The target is a VOC domain-containing protein from Sphingobium; the chain shown may be only one domain of it.

Target sequence: MGRIDQIGIIVEDLDAGVQSWMTRLGIGPWTLFRNVTMRGQYRGADTLVTCDVAMGYQGETQVELMQITNDAPSPYRDASGALLTGMHHIAWVVDDLDAAVAGAQADGMTLAFMASSPGTRVAYLESEGQPGMMYEFIESPATRELMDSGIAATRTWDGTNPVTVIDMKAS

The binder is a 65-residue miniprotein. It starts from this sequence.

Starting binder: MSAREELEEILEEVKENYGDAGATYLRLRDDGTITVEFDDDDDIAASFIVLAYIIRALSAFFFLR

Predicted starting complex, target first:
Amino acid sequence: MGRIDQIGIIVEDLDAGVQSWMTRLGIGPWTLFRNVTMRGQYRGADTLVTCDVAMGYQGETQVELMQITNDAPSPYRDASGALLTGMHHIAWVVDDLDAAVAGAQADGMTLAFMASSPGTRVAYLESEGQPGMMYEFIESPATRELMDSGIAATRTWDGTNPVTVIDMKAS
Amino acid sequence: MSAREELEEILEEVKENYGDAGATYLRLRDDGTITVEFDDDDDIAASFIVLAYIIRALSAFFFLR
């Protein structure tokens, strides 16, 4: 398994989270995707999760802030439905999601969530003994291109145009 | 040509080349937000191509920079 591609953080307010990470940690620019849907299965039951997502970069590592916008069952909420704010997952981009999941399951990990959104499939796994951490595999050529572009933009960022918004829902 | 006008031209090319393949709506709002909707009934591969092209165009245009 290569380097960690992404660190995922759950936030209550995405715009405030982006502003805080920019002002306190100097991370920018950000791409913000509004109205993302993830359709799939959480612990064996169908679910449709909606969220807003912001992506920024520290070196070659993507920082993903996620605001969950519905109350559907998901790895982003505990059993009572409360949001799991804070450090949530680490992730790798993979070429073959099914192979990555099968390998992790053979090594004793449990598949918690498998879902898709436009152009992307993801899987979240958990490990017994590390109940506060999720491990994500991401299958998407668009994500690799997005990461490459964001890494390059971060390297040369002059502080202007700090947030670009892509709204995945026509109004 | 302004940066906004160049971006609008890029988005028009995406719409012309890929509008029937996966993106139902692709627009640049006055506040700079890019709005996109993928047709649920269309080929996932086509939607994927449109998103990749948008990301590449944005990167070349440097408003992510």

The site combines a target helix, around Pro141 to Ser149, with a target strand, Val165 to Asp167. Target Gly119 and Met168 lie in nearby loops. The binder's second strand runs along the target strand: binder Ile34 and Val36 pair with it through backbone hydrogen bonds. The binder's second helix covers the target helix with Phe48, Ile55, Arg56 and Ser59. Two salt bridges add charge pairing: binder Arg29 with target Asp167, and binder Arg56 with target Glu145.

Nobody has measured binding here; both the structures and the effects described are computed by a structure prediction model.

Each design below is compared with the running best, which at first is the starting binder.

## Phe48Leu + Leu51Ser

Q: Both substitutions fall on the binder's second helix. One trims an aromatic side chain, and the other swaps a greasy one for a small polar one. What happens to predicted binding?

A: Computed binding stays level, so the running best is unchanged. Phe48 packs against target Gly119 and Ala142; Leu48 keeps only Ala142. Leu51 has no steady target contact, whereas Ser51 rests on target Phe33. The binder also shifts, bringing Ala45 against Gly119, Ser47 against Met168 and Ile49 against Ala142. These new contacts may offset the lost one.

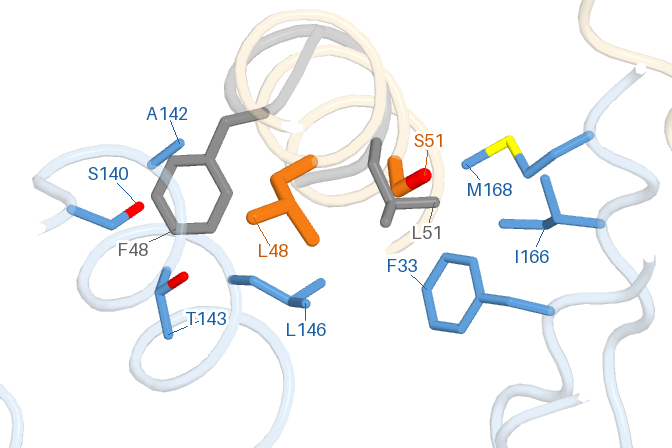
Close-up of Phe48Leu + Leu51Ser, the old binder laid onto the new pose, with old side chains gray, new ones orange and target residues, including Phe33, Ala142 and Leu146, blue. Throughout, dashed lines are the polar contacts of just the one model drawn; the text goes by what most predictions agree on, which may be fewer bonds.

## Ala52Ser + Ile55Val

Q: Still on the second helix, Ala52 gains a hydroxyl and Ile55 loses one carbon. Do such small changes matter?

A: The pair is predicted to leave affinity about where it was, and it is not carried forward. In the running best, Ala52 only grazes target Glu145, while Ile55 packs against target Leu146. The model gives no reliable pose for the variant, so its new contacts cannot be read. Both changes are small, which may be why little moves.

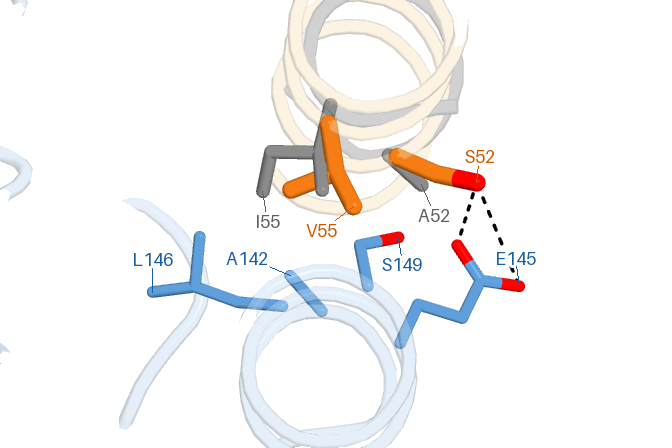
Close-up of Ala52Ser + Ile55Val, with target residues Ala142, Glu145, Leu146 and Ser149.

## Thr33Gly

Q: Thr33 sits on the binder's second strand, beside the pairing residue Ile34. What if its side chain is removed?

A: Thr33Gly is predicted to weaken binding and is set aside. Thr33 packs against target Val165, and glycine has no side chain to do so. Glycine also loosens a strand, so either effect could contribute. The variant's pose is too uncertain to say which.

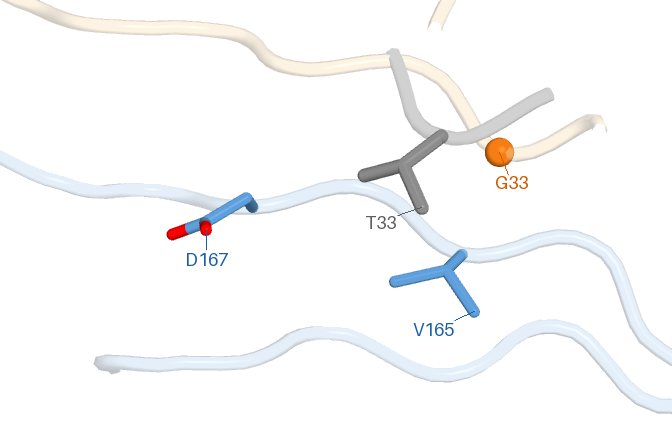
Close-up of Thr33Gly, with target residues Val165 and Asp167.

## Ala52Gly + Arg65His

Q: One substitution strips the methyl group from helix position 52; the other changes the binder's last residue. Does either disturb the interface?

A: No net change in affinity is expected, and the running best stands. Ala52 and Arg65 touch the target only lightly, at Glu145 and Thr160. Gly52 grazes Leu146 and Ser149, and His65 makes no steady contact. The pose shifts: Phe48 loses target Gly119, while Ile34 gains Ile166, Ile55 gains Thr31 and Arg56 gains Ala152. Gains and losses plausibly cancel.

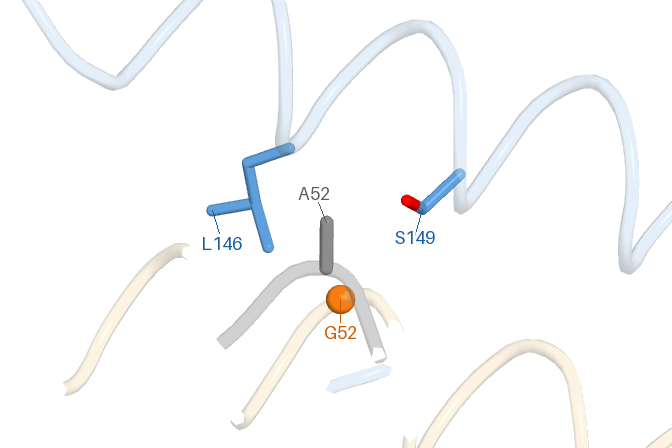
Close-up of Ala52Gly, the old binder laid onto the new pose, with target residues Leu146 and Ser149.

## Phe48Ala

Q: Position 48 now shrinks from phenylalanine all the way to alanine, with nothing else altered. Is the lost bulk missed?

A: Phe48Ala is predicted to strengthen binding, and it becomes the running best. Phe48 packs on target Gly119 and Ala142; Ala48 keeps only Gly119. In exchange, binder Ile44, one helical turn earlier, now packs on target Gly119, Thr120 and Arg121. A likely reading is that the smaller side chain lets the helix settle so that Ile44 can reach this loop.

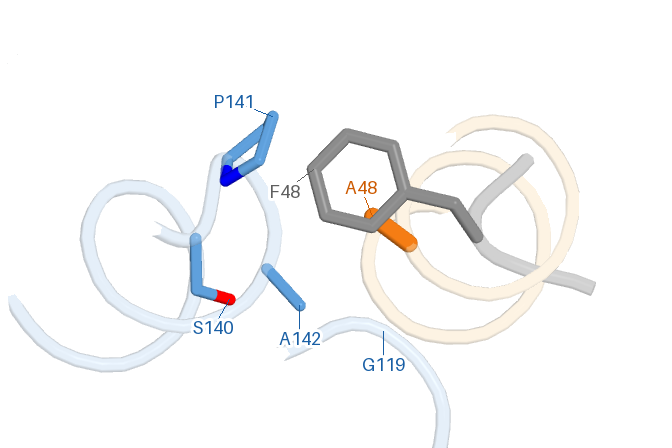
Close-up of Phe48Ala, with target residues Gly119, Ser140, Pro141 and Ala142.

## Ala48His + Ala52Val

Q: Two alanines on the same face of the helix both grow, one into a polar ring and one into a branched greasy side chain. Is there room?

A: This design is expected to reduce affinity, so both alanines stay. Ala48 packs on target Gly119, and Ala52 lightly touches Ala142 and Glu145. No trustworthy pose emerges for the variant. Added bulk is a reasonable suspect, but the two substitutions cannot be separated.

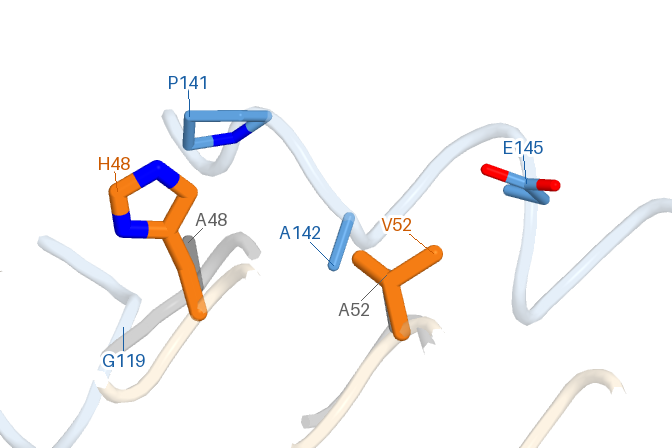
Close-up of Ala48His + Ala52Val, with target residues Gly119, Pro141, Ala142 and Glu145.

## Ser59Asn + Phe63Tyr

Q: Towards the end of the second helix, Ser59 becomes a longer amide and Phe63 gains a hydroxyl. Do the extra polar groups find partners?

A: Computed binding goes up, and both substitutions are carried forward. Ser59 merely brushes target Ser149; Asn59 hydrogen-bonds to it and packs on Ala153. Phe63 packs on Pro29 and Ala153. Tyr63 keeps both, adds Trp157 and Asn161, and its side chain hydrogen-bonds to the backbone of Asn161. Its own backbone also bonds to Thr156. The new polar groups are satisfied while the packing survives, which probably helps, though the two shares are unknown.

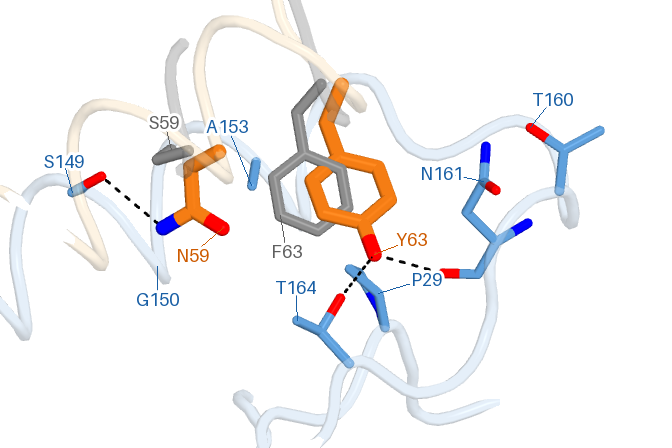
Close-up of Ser59Asn + Phe63Tyr, with target residues including Pro29, Ser149, Ala153 and Asn161.

## Gly32Met + Ala48Lys

Q: A long greasy side chain enters the second strand at position 32, and a long charged one enters the helix at 48. What follows?

A: The pair is predicted to weaken binding severely, and the running best is kept. Met32 touches target Val165 as lightly as Gly32 did. Lys48 still packs on Gly119 and Pro141, and adds Thr120. The pose shifts, but the listed contacts do not explain so large a loss, nor which substitution is to blame.

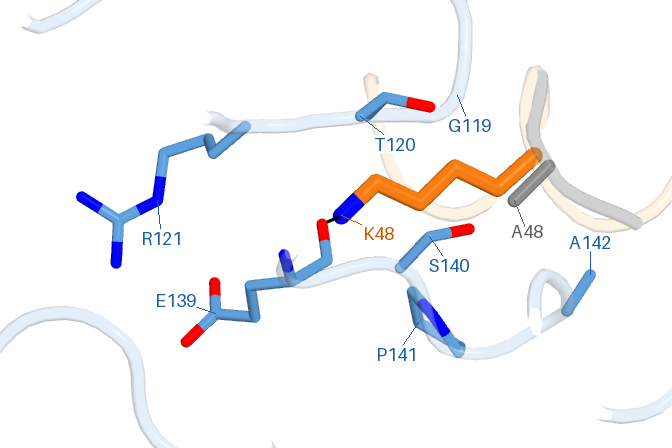
Close-up of Ala48Lys, with target residues including Gly119, Thr120, Glu139 and Pro141.

## Ala48Phe + Ala52Ser

Q: Phenylalanine returns to position 48, this time with serine at 52. Does the aromatic ring do better in the improved binder?

A: This combination is expected to reduce affinity and goes no further. Ala48 packs on target Gly119 and Pro141; Phe48 reaches Gly119, Ala142, Thr143 and Leu146. Ala52 packs on Leu146, while Ser52 only skims Ala142 and Leu146. More contact at 48 does not bring better predicted binding, in keeping with the gain from Phe48Ala, though Ser52 may share the blame.

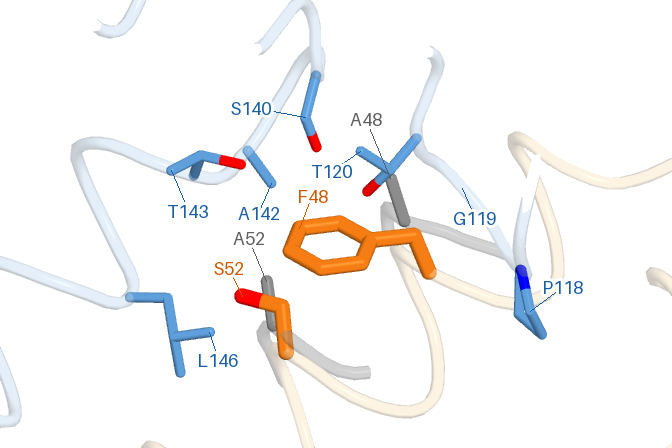
Close-up of Ala48Phe + Ala52Ser, with target residues including Gly119, Ala142, Thr143 and Leu146.

## Ala52Pro

Q: Proline replaces alanine inside the second helix. Can the helix tolerate it?

A: Computed binding goes down sharply, and Ala52 is retained. Ala52 packs on target Leu146, but that small contact is unlikely to account for the whole drop. Proline cannot supply the backbone hydrogen bond that a helix normally uses, so damage to the helix is the likelier cause. The model finds no dependable pose for the variant.

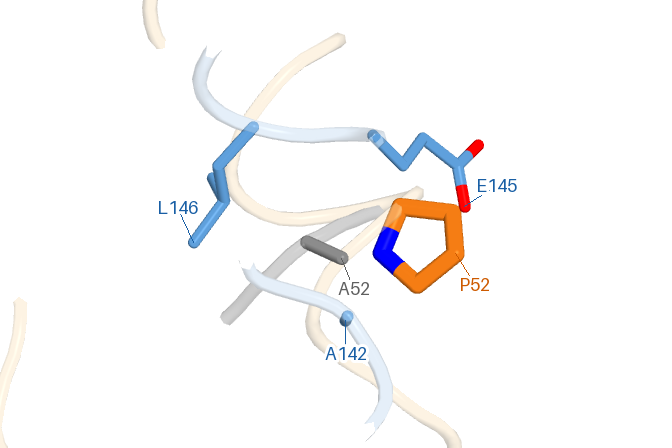
Close-up of Ala52Pro, the variant laid onto the earlier design's pose, with target residues Ala142, Glu145 and Leu146.

## Tyr25Arg + Phe62Gly

Q: Tyr25 lies on the binder's first strand and Phe62 near the end of the second helix. One becomes charged, the other loses its side chain. How much is at stake?

A: A great deal: the design is predicted to weaken binding strongly, and it is dropped. Tyr25 has no steady target contact, whereas Phe62 packs on target Asn161, a contact glycine cannot replace. That loss may contribute, but with both residues changed and no reliable pose, the cause stays open.

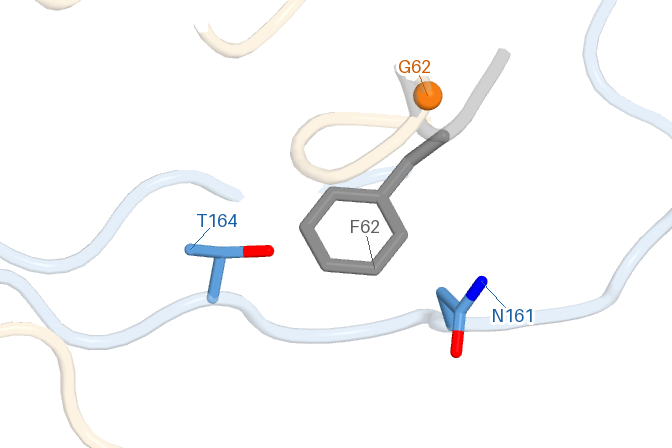
Close-up of Phe62Gly, with target residues Asn161 and Thr164.

## Thr35Ala + Phe62Leu

Q: Thr35 on the second strand is trimmed to alanine, and Phe62 becomes a smaller greasy residue. Is this a loss or a gain?

A: The pair is predicted to strengthen binding and joins the running best. Ala35 lightly touches target Asp167 and Lys169, as Thr35 did, plus Ala170. Leu62 still packs on Asn161. Elsewhere, the side chains of binder Arg29 and Glu37 hydrogen-bond to the backbones of target Lys169 and Ala170, and Leu51 packs on Pro118. These added contacts may underlie the gain; neither substitution can claim it alone.

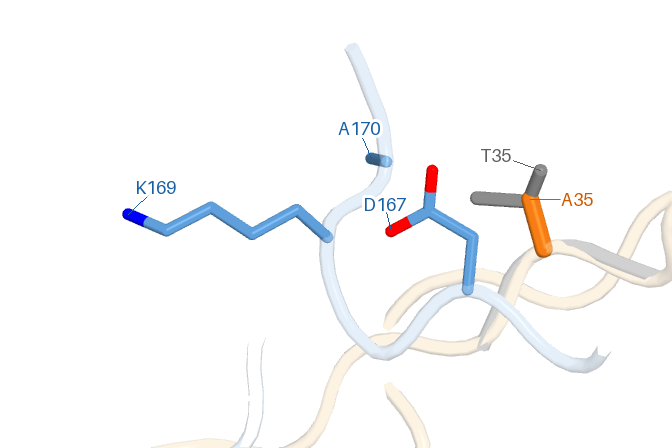
Close-up of Thr35Ala, with target residues Asp167, Lys169 and Ala170.

## Ala35Ile + Arg56Tyr

Q: Position 35 now grows into a branched side chain, while Arg56 on the helix trades its charge for an aromatic ring. What does the model expect?

A: Lower affinity is expected, so neither substitution is kept. Arg56 forms a salt bridge with target Glu145; Tyr56 just touches Ser149. Ile35 loses the light contact with Ala170. Binder Arg29 no longer packs on Asp167, and the side-chain hydrogen bonds from Arg29 and Glu37 to the target backbone vanish. Losing the charge pair is one plausible cause among several.

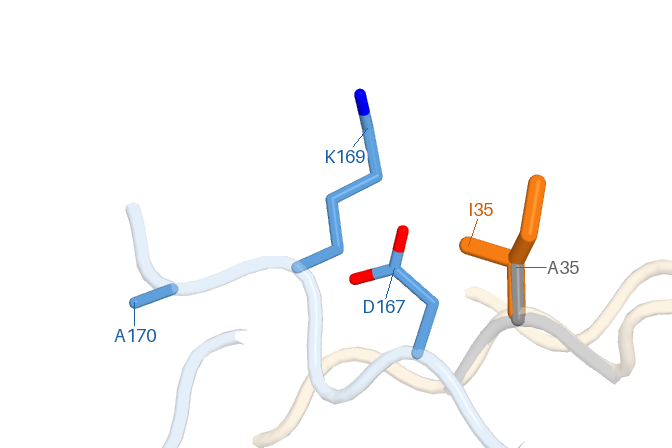
Close-up of Ala35Ile, with target residues Asp167, Lys169 and Ala170.

## Ile44Leu + Ala48Val

Q: Both helix substitutions stay greasy: one only moves a branch point, and the other adds two carbons. Are they harmless?

A: Far from it: computed binding goes down heavily, and the running best stays. Ile44 packs on target Gly119, Thr120 and Arg121, but Leu44 only brushes Pro118 and Gly119. Val48 keeps Gly119 and exchanges Pro141 for Ala142. Contacts from binder Phe38 and Ser47 to Pro118 disappear, as does Glu37's bond to Ala170. The fit around the Gly119 loop seems sensitive to side-chain shape.

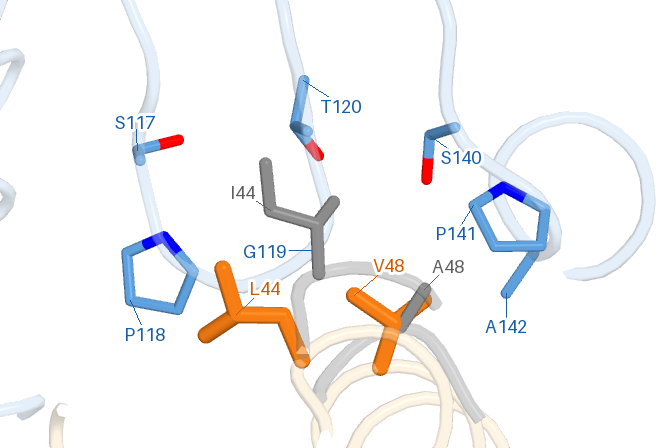
Close-up of Ile44Leu + Ala48Val, with target residues including Pro118, Gly119, Thr120 and Ala142.

## Phe38His + Asp40Ala

Q: At the end of the second strand, Phe38 becomes a more polar ring, and nearby Asp40 loses its charge. Can the interface absorb this?

A: The design is predicted to weaken binding by a wide margin and is rejected. Phe38 packs on target Pro118 and Met168, and Asp40 forms a salt bridge with target Arg39. Alanine cannot make that charge pair, and histidine is less suited to a greasy contact. Either could matter; the variant has no dependable pose.

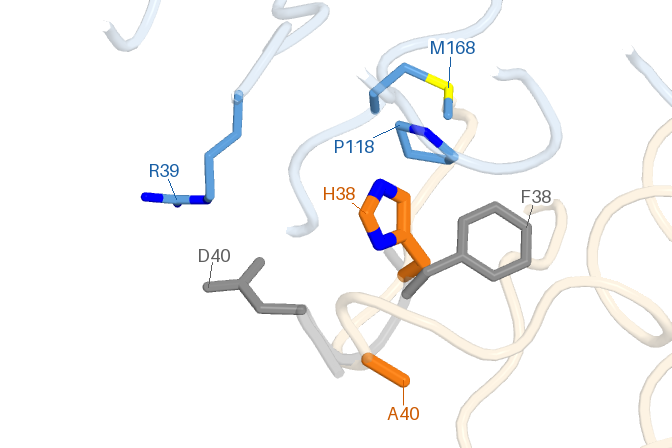
Close-up of Phe38His + Asp40Ala, the variant laid onto the earlier design's pose, with target residues Arg39, Pro118 and Met168.

## Ala52Thr

Q: Position 52 is tested alone with threonine, slightly larger and partly polar. Does it help?

A: Predicted affinity is essentially unchanged, so Ala52 remains. Alanine lightly touches target Ala142 and Leu146; threonine packs more firmly on Ala142. That modest extra contact apparently buys nothing overall.

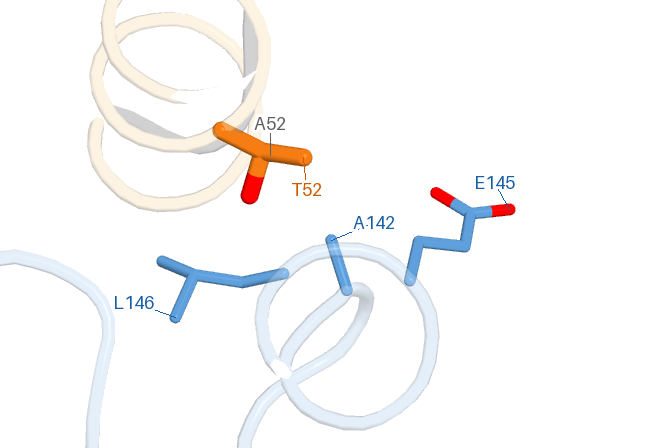
Close-up of Ala52Thr, with target residues Ala142, Glu145 and Leu146.

## Val36Lys + Phe38Ile

Q: Two outward neighbors on the second strand change: Val36 gains a charged chain, and Phe38 loses its ring but stays greasy. What is the effect?

A: The pair is expected to reduce affinity drastically, and it is discarded. Val36 and Phe38 both pack on target Met168, and Phe38 also meets Pro118. Val36 pairs with Asp167 through its backbone as well. A charged lysine suits the greasy Met168 contact poorly, a possible reason, but the pose is unreliable and the effects cannot be divided.

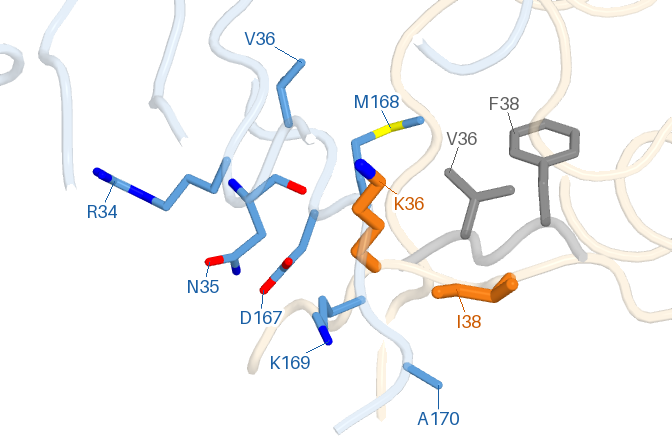
Close-up of Val36Lys + Phe38Ile, the variant laid onto the earlier design's pose, with target residues including Asp167, Met168 and Lys169.

## Arg29Glu + Ile54Leu

Q: On the first strand, Arg29 reverses its charge, although it has a salt bridge with target Asp167. On the helix, Ile54 becomes leucine. Is the reversal costly?

A: On the contrary, the design is predicted to strengthen binding, and both substitutions are carried forward. Arg29 pairs with Asp167 and hydrogen-bonds to the backbones of Lys169 and Ala170. Glu29 gives these up and forms a salt bridge with target Lys169 instead. Leu54 touches Ile166 as lightly as Ile54 did, and Glu37's bond to Ala170 is lost. The new charge pair is sensible, but the contacts do not show why the exchange comes out ahead.

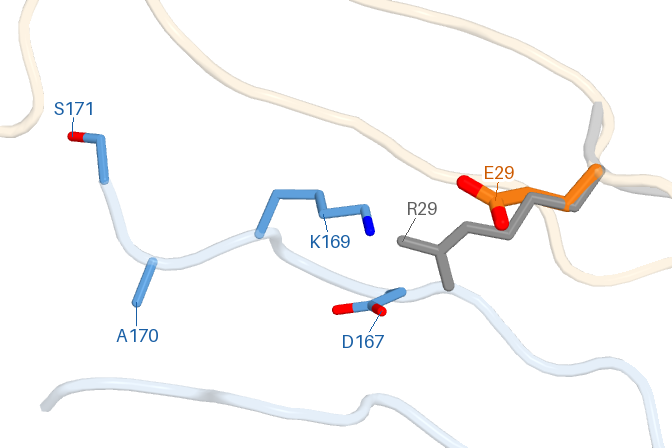
Close-up of Arg29Glu, with target residues Asp167, Lys169, Ala170 and Ser171.

## Ala52Thr + Ala57Ser

Q: Threonine is tried again at 52 in the updated binder, now with serine at 57. Does the new setting change the answer?

A: Computed binding holds steady, and the running best is retained. Ala52 packs on target Glu145; Thr52 packs on Ala142, Glu145 and Leu146. Position 57 has no steady target contact before or after. Binder Ser47 gains a side-chain hydrogen bond to the backbone of Gly119, and Leu64 packs on Thr156. Why these additions bring no predicted gain is not evident from the contacts.

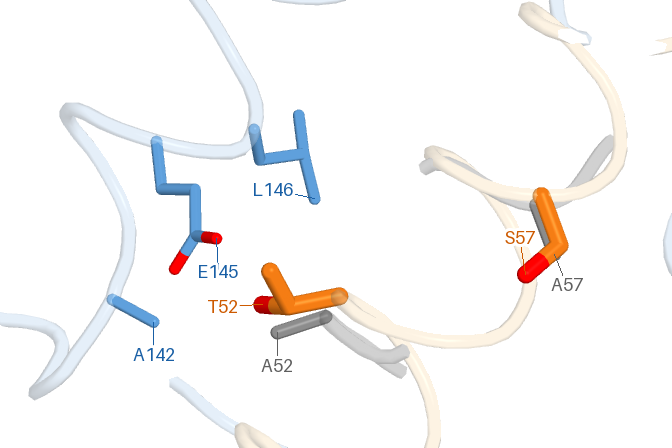
Close-up of Ala52Thr + Ala57Ser, with target residues Ala142, Glu145 and Leu146.

## The overall best

The best design carries Arg29Glu, Thr35Ala, Phe48Ala, Ile54Leu, Ser59Asn, Phe62Leu and Phe63Tyr. Its predicted binding is far stronger than the starting binder's, and its modelled interface is confident.

Final binder: MSAREELEEILEEVKENYGDAGATYLRLEDDGTIAVEFDDDDDIAASAIVLAYLIRALNAFLYLR

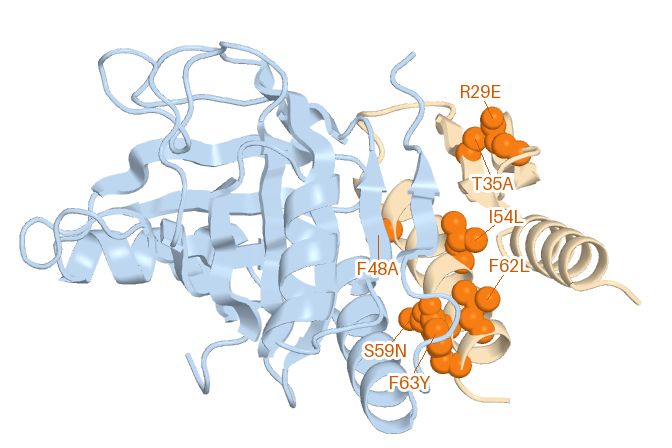
The whole final complex, target pale blue and binder pale orange, with the side chains that differ from the start shown as orange spheres.

## What this target wants from a binder

The predictions favor a strand that pairs with target Val165 to Asp167 and a helix laid across the target helix. On the strand, position 33 needs a side chain: glycine alone weakens predicted binding. Greasy Val36 and aromatic Phe38 are the safer choices near Met168 and Pro118, though their replacements were tested only in pairs. Small Ala35 belongs to a favored pair.

On the helix, position 48 favors alanine. Phe48Ala helps by itself, and every later enlargement there appears in a weaker design, always with a partner substitution. Ile44 serves the Gly119 to Arg121 loop and is best left alone. Position 52 accepts threonine without benefit but should not be proline. Arg56 is worth keeping opposite Glu145. Near the helix end, Asn59 and Tyr63 together offer polar groups that find partners, and leucine at 62 keeps the contact with Asn161.

At position 29, glutamate facing Lys169 is favored over arginine facing Asp167, with the caveat that Ile54Leu came along. Above all, the predictions advise against bulk at position 48, proline within the helix, and assuming that more contacts mean tighter binding.